Researcher: How does a small protein grip a surface where hydrophobic patches lie among charges of both signs? Covering the patches is favorable, but shielding a charge from water is costly unless it finds a partner. That is the problem on our target, the reductase component of 4-nitrophenol 4-monooxygenase/4-nitrocatechol 2-monooxygenase from Actinomycetes.

Target sequence: MTEQDFRDLMAGVCAPVTVVTAAEGGAPHGSTVSAFASLSLRPPMVSVALDHGSGLLARILTTGRFGVNVLGAEQEELALRFAGRSAGRFDRIRWEYDHGLPRLPDAPGWLVCELTSAVEGGDHRLLLGTVVHARTATAAPPLVYGHRTFGTHSAFTPVA

Starting minibinder, 83 residues: SDDYDEDFDLDDPEDRALYDALRDILYDYFGNGDFFPLKDYAEDPEDIRRFAAFGKRQGYRPEEDDPFDLLVAYFRDLRRRNQ

A model of the two together, with the target as the first chain:
């Protein structure tokens, strides 16, 4: 298997799109993450994977807390903004502190997490977080990334 | 045709220069990010070529125009073509 074979396969695997956030010294930090999954119900836990070189990872390891903004179907520009360099990106968007973490109020999903552990996973750390606060919008369609583009979820047509 | 990269030729010096400029911008912009698909995108020559071909079609000028605006436009174009 080549690296290109892996990239080509993973391009077809649809993923949620989130902006994971932290706060240190009153400064907000955030990065777009698709390596997000539900992990546990009892207690409620999620996982996120961050690159070893990630400034956000360093902040979360220091603070022990992170937020997860689950993005909605019309938020691909926000996903692209947080996918790159972090400098100045919070200056031009609507955001607020919630439980001491940067929240994007237009995102339909919001989780406040306490870091439980950080597990080595190749060139990434897999962060396990216990969810201590959660909020969701009732009818917000999700932002999904797959097939090298942004989209959303659509259910199959029901069979009578 | 929706195949705007048909006119993009990496053997053409101007097209190669645009490709190299956008590859370097993508590396600089996404190289330390945590969003796998765009991090991998900046390392995939065919993805860079399609993005650069879109940039050529749009008249993108590397020393004058904001590469983020081009990137947003590109992904919106991809979204449109998938609908």
């Amino acid at each position: 298997m080549t690296e290109q074979d892996f990239r080509d396969l993973m391009a077809g695997v649809c993923a949620p799109v989130t902006v994971v956030t932290a706060a240190e010294g009153g400064a907000p930090h955030g990065s777009t993450v698709s390596a997000f999954a539900s992990l546990s119900l009892r207690p409620p836990m999620v996982s996120v994977a961050l690159d070893h070189g990630s400034g956000l990872l360093a902040r979360i390891l220091t603070t022990g807390r992170f937020g997860v903004n689950v993005l909605g179907a019309e938020q691909e520009e926000l996903a692209l903004r947080f996918a790159g360099r972090s400098a100045g990106r919070f200056d031009r968007i609507r955001w607020e502190y919630d439980h001491g973490l940067p929240r994007l109020p237009d995102a339909p999903g919001w989780l406040v997490c306490e870091l439980t552990s950080a597990v080595e996973g190749g060139d990434h750390r897999l962060l396990l977080g216990t969810v201590v606060h959660a909020r969701t919008a009732t009818a917000a369609p999700p932002l999904v990334y797959g097939h090298r583009t942004f989209g959303t979820h659509s259910a199959f047509t029901p069979v009578a | 045709s929706d195949d705007y990269d048909e006119d993009f030729d990496l053997d053409d010096p101007e097209d190669r220069a645009l490709y190299d400029a956008l590859r370097d911008i993508l590396y600089d912009y996404f190289g330390n990010g945590d969003f796998f698909p765009l991090k991998d995108y900046a390392e995939d020559p065919e993805d860079i070529r399609r993005f650069a071909a879109f940039g050529k079609r749009q008249g993108y000028r590397p020393e004058e125009d904001d590469p983020f605006d081009l990137l947003v436009a590109y992904f919106r174009d991809l979204r449109r073509r998938n609908q």

Modeller: All structures and outcomes here come from computed predictions of the interface, not from measurements. Mutations are always in the binder, and each candidate is compared with the parent, the best design so far.

Researcher: What does F36→Y do in helix 2?

Modeller: Predicted binding is essentially unchanged, so the parent stays. F36 rests against target A35 and H124, whereas tyrosine only grazes H124. Elsewhere, hydrogen bonds are both gained and lost, and these shifts may cancel.

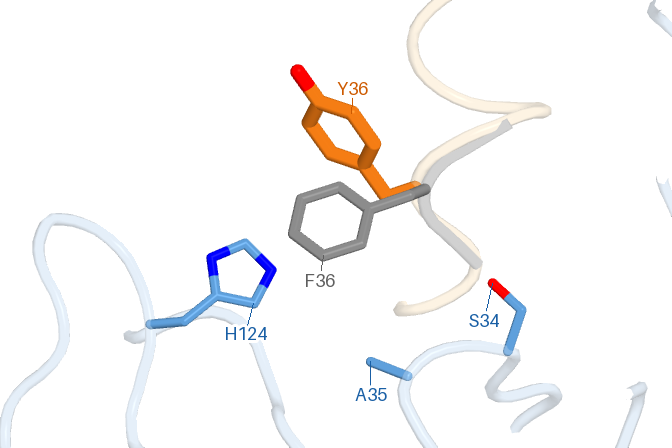
F36→Y near target S34, A35 and H124, with the old side chain gray, the new one orange and target residues blue. The close-ups each come from a single predicted structure, whose polar contacts are dashed; the discussion ignores those that don't recur across predictions.

Researcher: And N32→E in helix 1, with F35→M in the following loop?

Modeller: Predicted binding is improved, and this becomes the parent. N32 has no stable partner, but glutamate lies against target R85. Methionine keeps the backbone hydrogen bond to target T32 and packing with T32, S34 and Y145, while giving up A83 and F150. Either mutation could be responsible.

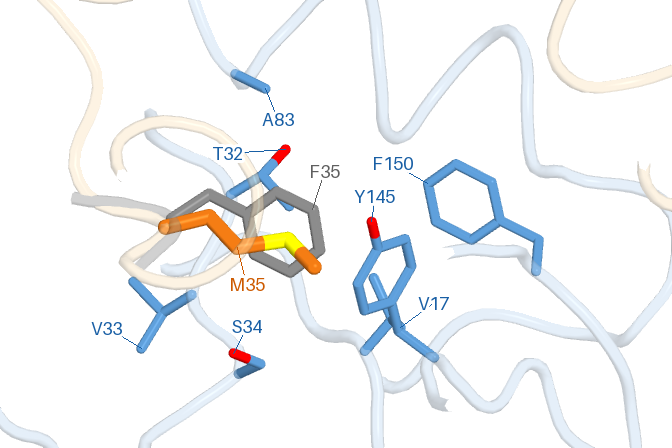
F35→M among target T32, S34, A83, Y145 and F150.

Researcher: What about a larger ring in helix 1, F30→W?

Modeller: That candidate scores below the parent. Tryptophan keeps the contact with target A83 and also reaches L80, but binder D28 loses its salt bridge to target R85. The extra bulk may shift the helix.

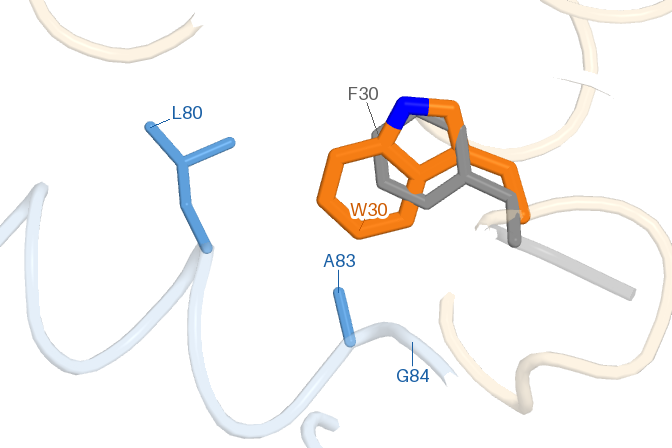
F30→W beside target L80, A83 and G84.

Researcher: Suppose F30→Y comes with F75→Q in helix 4.

Modeller: Predicted binding is greatly reduced. Tyrosine adds target G84 to its A83 contact, while glutamine stays against target L80 and F150 but loses T149. Binder Y29 also loses its hydrogen bond to the backbone of target R81. A polar amide probably suits that hydrophobic patch poorly, though the mutations are not separated.

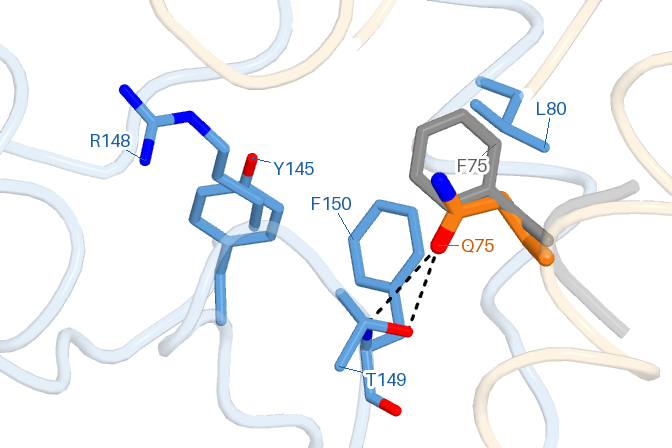
F75→Q with target L80, T149 and F150.

Researcher: How do D28→W in helix 1 and K39→H in helix 2 fare?

Modeller: The pair is predicted to bind worse. Tryptophan replaces the salt bridge to target R85 with packing. K39 only brushes target D51, whereas histidine settles against target M10 and Y145. The new packing may not repay the lost charge pairing.

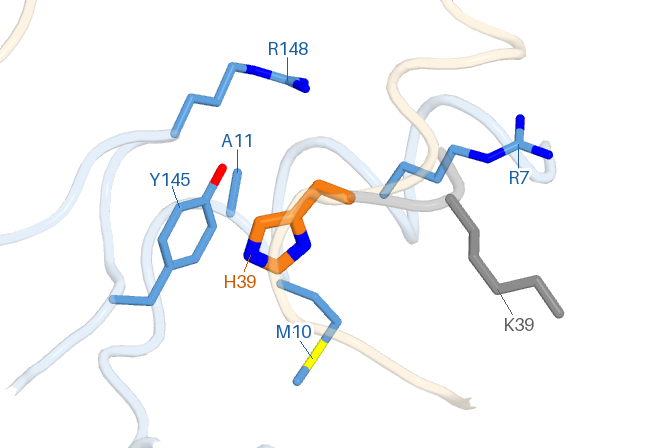
K39→H near target M10 and Y145, with the old binder overlaid on the new pose.

Researcher: What happens with Y29→R and F30→Y, neighbors in helix 1?

Modeller: Predicted binding is reduced. Y29 hydrogen-bonds to the backbone of target L80 and R81 and lies across G84 and R85. Arginine retains only the backbone-to-backbone bond with R85. Meanwhile, binder position 30 moves from target A83 to G84. Losing Y29's network is a plausible cause, but F30→Y may contribute.

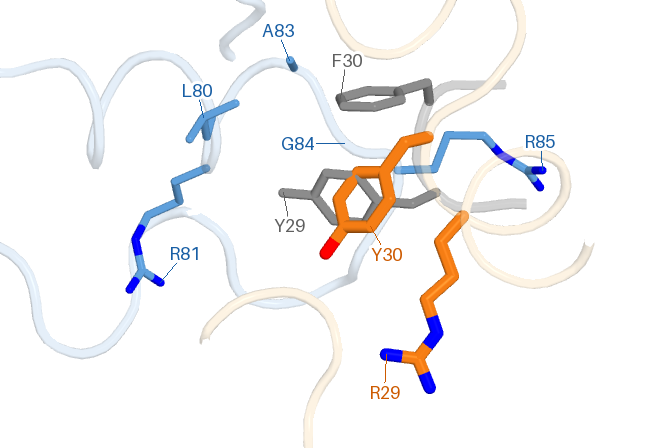
Y29→R and F30→Y beside target L80, R81, A83, G84 and R85.

Researcher: And F36→Y together with E46→R in helix 3?

Modeller: This candidate scores above the parent, and both mutations carry forward. Neither ring at position 36 holds a steady target contact. E46 has none either, but arginine forms a salt bridge with target D8, despite approaching the positive target R148. Binder E32 gains a backbone hydrogen bond to target R89, while binder D28 loses its bridge to target R85. This comparison alone cannot divide the credit.

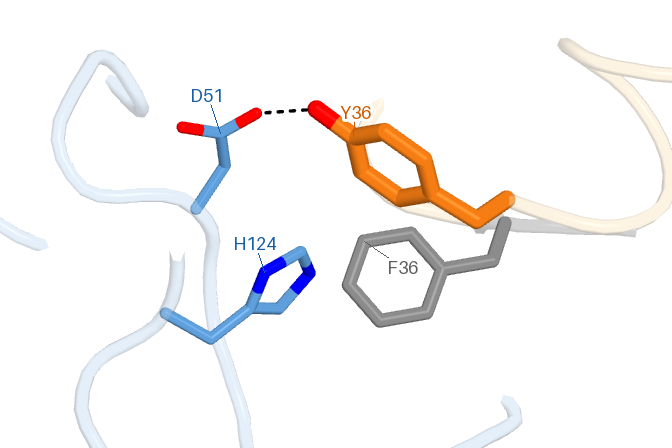
F36→Y near target D51 and H124.

Researcher: What if Y36→F restores phenylalanine while R46 stays?

Modeller: Predicted binding is reduced, so Y36 remains. The hydroxyl therefore helps in this background, although it makes little difference in the starting design. The contacts do not explain why: neither ring has a consistent partner, and binder L78 even gains packing with target T149.

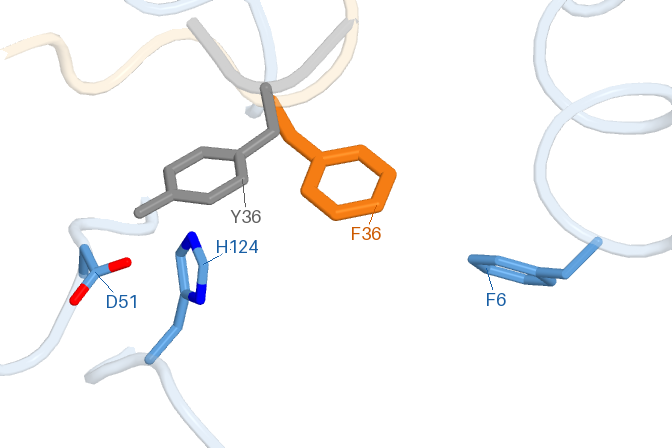
Y36→F with target F6, D51 and H124.

Researcher: What does V72→H do in helix 4?

Modeller: It scores below the parent. Valine touches target E77, and histidine reaches L80 as well. However, binder F68 loses target E77 and R81, and binder L71 loses target L80. The larger side chain seems to displace its neighbors.

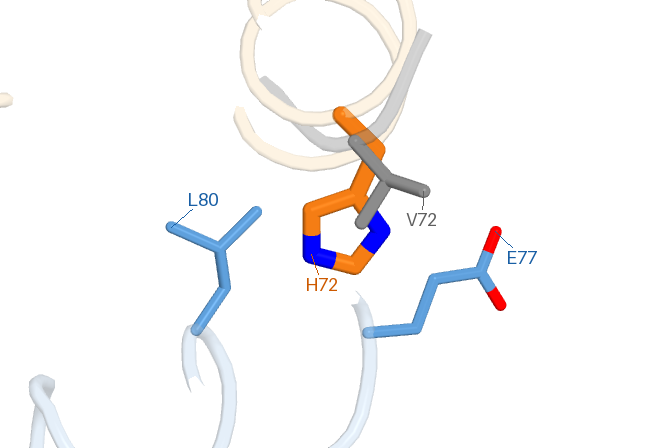
V72→H beside target E77 and L80.

Researcher: How about D44→G in the loop before helix 3, with L78→K in helix 4?

Modeller: That candidate is predicted to bind worse. Glycine removes the salt bridge to target R148. Lysine hydrogen-bonds to the backbone of R148, where leucine only skims it and T149. Binder E32 also loses its hold on target R85 and S86. These losses, perhaps with a more flexible loop, appear to outweigh the new bond.

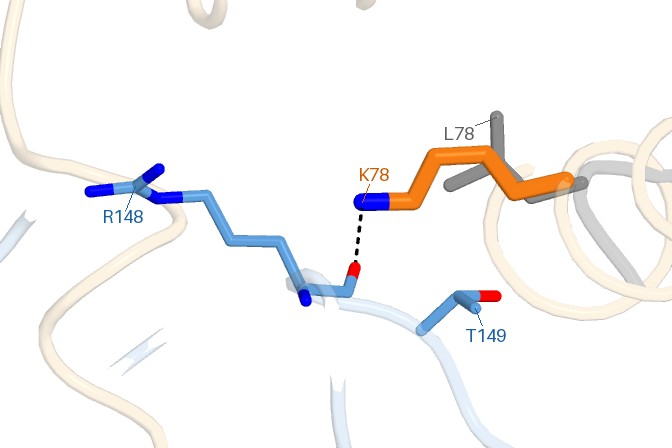
L78→K next to target R148 and T149.

Researcher: And V72→N with R76→M, both in helix 4?

Modeller: Predicted binding is reduced. Asparagine touches target E77 as valine does. Binder R76 forms salt bridges with target E76 and E77, whereas methionine hardly reaches E76. Binder R79 also loses its hydrogen bond to the backbone of target A73. Removing a positive charge from this acidic patch is a likely cost.

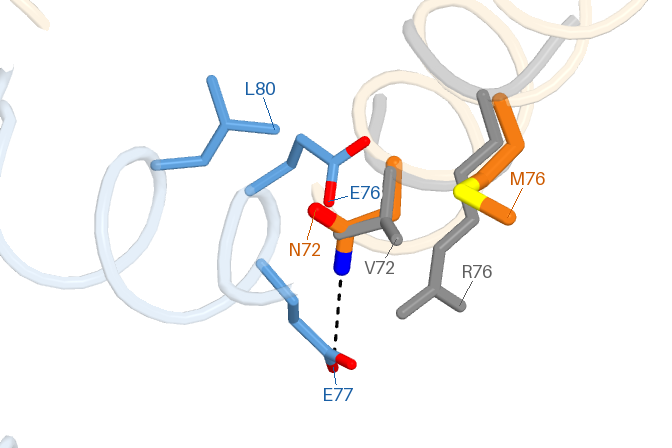
V72→N and R76→M facing target E76, E77 and L80.

Researcher: What comes of P37→I in helix 2 with F68→R in helix 4?

Modeller: The candidate scores far below the parent. Isoleucine keeps proline's contact with target Y145. F68 packs against target E77, L80 and R81, but arginine abandons that packing and brings its charge near R81. Binder M35 also loses its backbone bond with target T32. Repulsion and an altered backbone could both matter, despite new salt bridges elsewhere.

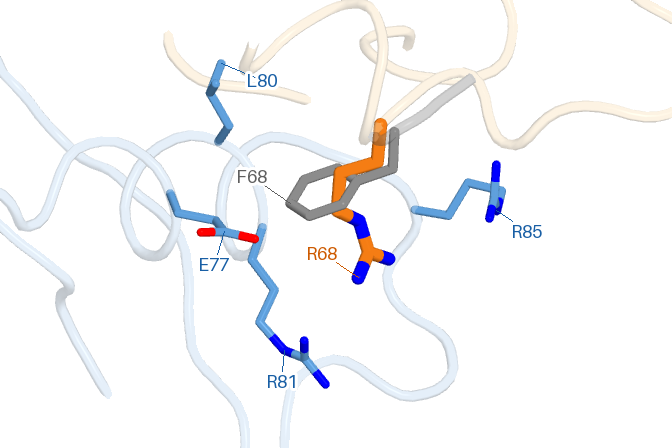
F68→R among target E77, L80, R81 and R85.

Researcher: What about F68→Y, paired with R76→E?

Modeller: It is predicted to bind worse. Although aromatic, tyrosine holds none of F68's target contacts. The binder's new glutamate gives up R76's salt bridges and sits near the likewise negative target E77. Either change could account for the drop.

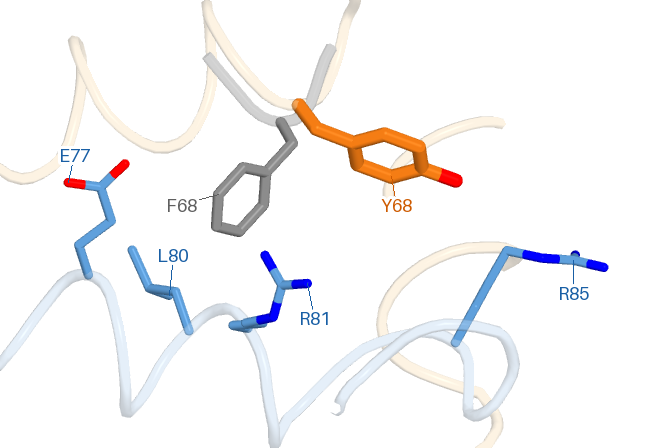
F68→Y near target E77, L80, R81 and R85.

Researcher: And F75→L with R79→E, in the same helix?

Modeller: Predicted binding is sharply reduced. Leucine still touches target L80 and F150. R79 bonds to the backbone of target A73 and pairs with target E76; glutamate loses both, resting against F150 with its charge near E76. Repulsion is a reasonable explanation, though losing the ring at binder position 75 may also hurt.

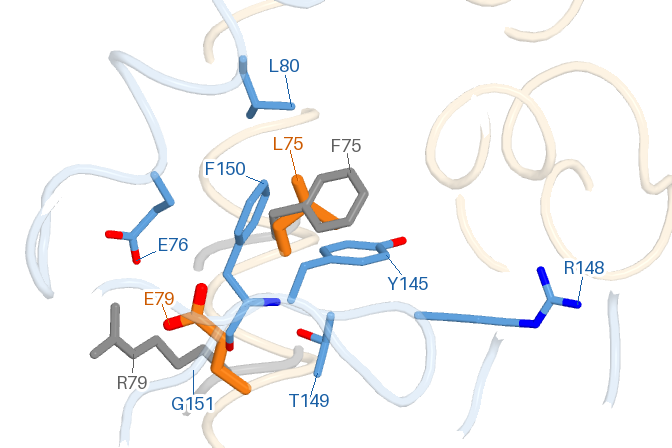
R79→E and F75→L with target E76, L80, T149 and F150.

Researcher: What does I25→F do in helix 1?

Modeller: Predicted binding is improved, making this the parent. Neither side chain steadily touches the target, yet binder F30 gains packing with target L80, and binder F75 and L78 with target T149. The benefit is probably indirect, with phenylalanine adjusting how the binder's helices present those residues.

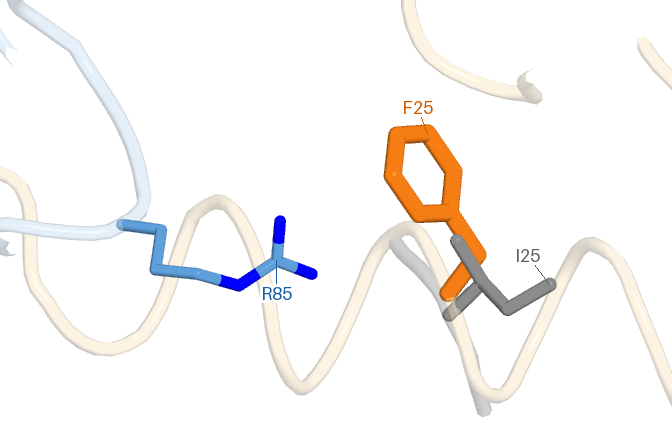
I25→F with target R85.

Researcher: Which design is best overall?

Modeller: That one, carrying I25→F, N32→E, F35→M, F36→Y and E46→R. It scores far above the start, and its interface is predicted with confidence.

Final sequence: SDDYDEDFDLDDPEDRALYDALRDFLYDYFGEGDMYPLKDYAEDPRDIRRFAAFGKRQGYRPEEDDPFDLLVAYFRDLRRRNQ

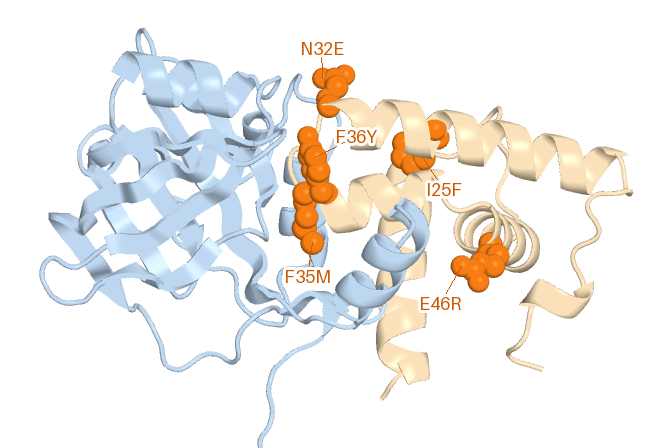
The final complex, with the target pale blue, the binder pale orange and side chains differing from the start as orange spheres.

Researcher: So what does this target want from a binder?

Modeller: The predictions favor hydrophobic packing around target L80, supplied by binder F30, F68, L71 and F75, with a compact V72 alongside and F25 apparently helping indirectly. Binder Y29 and E32 hydrogen-bond along the target stretch from L80 to R89. Binder D34 bonds to target S31 and S54, and binder M35 pairs its backbone with target T32. Tyrosine is favored at binder position 36 once R46 is present, and in the final model it hydrogen-bonds to target D51.

The favored charges follow the local surface: binder R76 and R79 face target E74, E76 and E77, while binder D44 and D47 face target R148. The predictions argue against acids at binder positions 76 and 79, more polar replacements for F68 and F75, and giving up Y29 or D44, although that evidence comes from paired mutations. Single mutations caution against extra bulk at positions 30 and 72, where a new contact comes with losses nearby.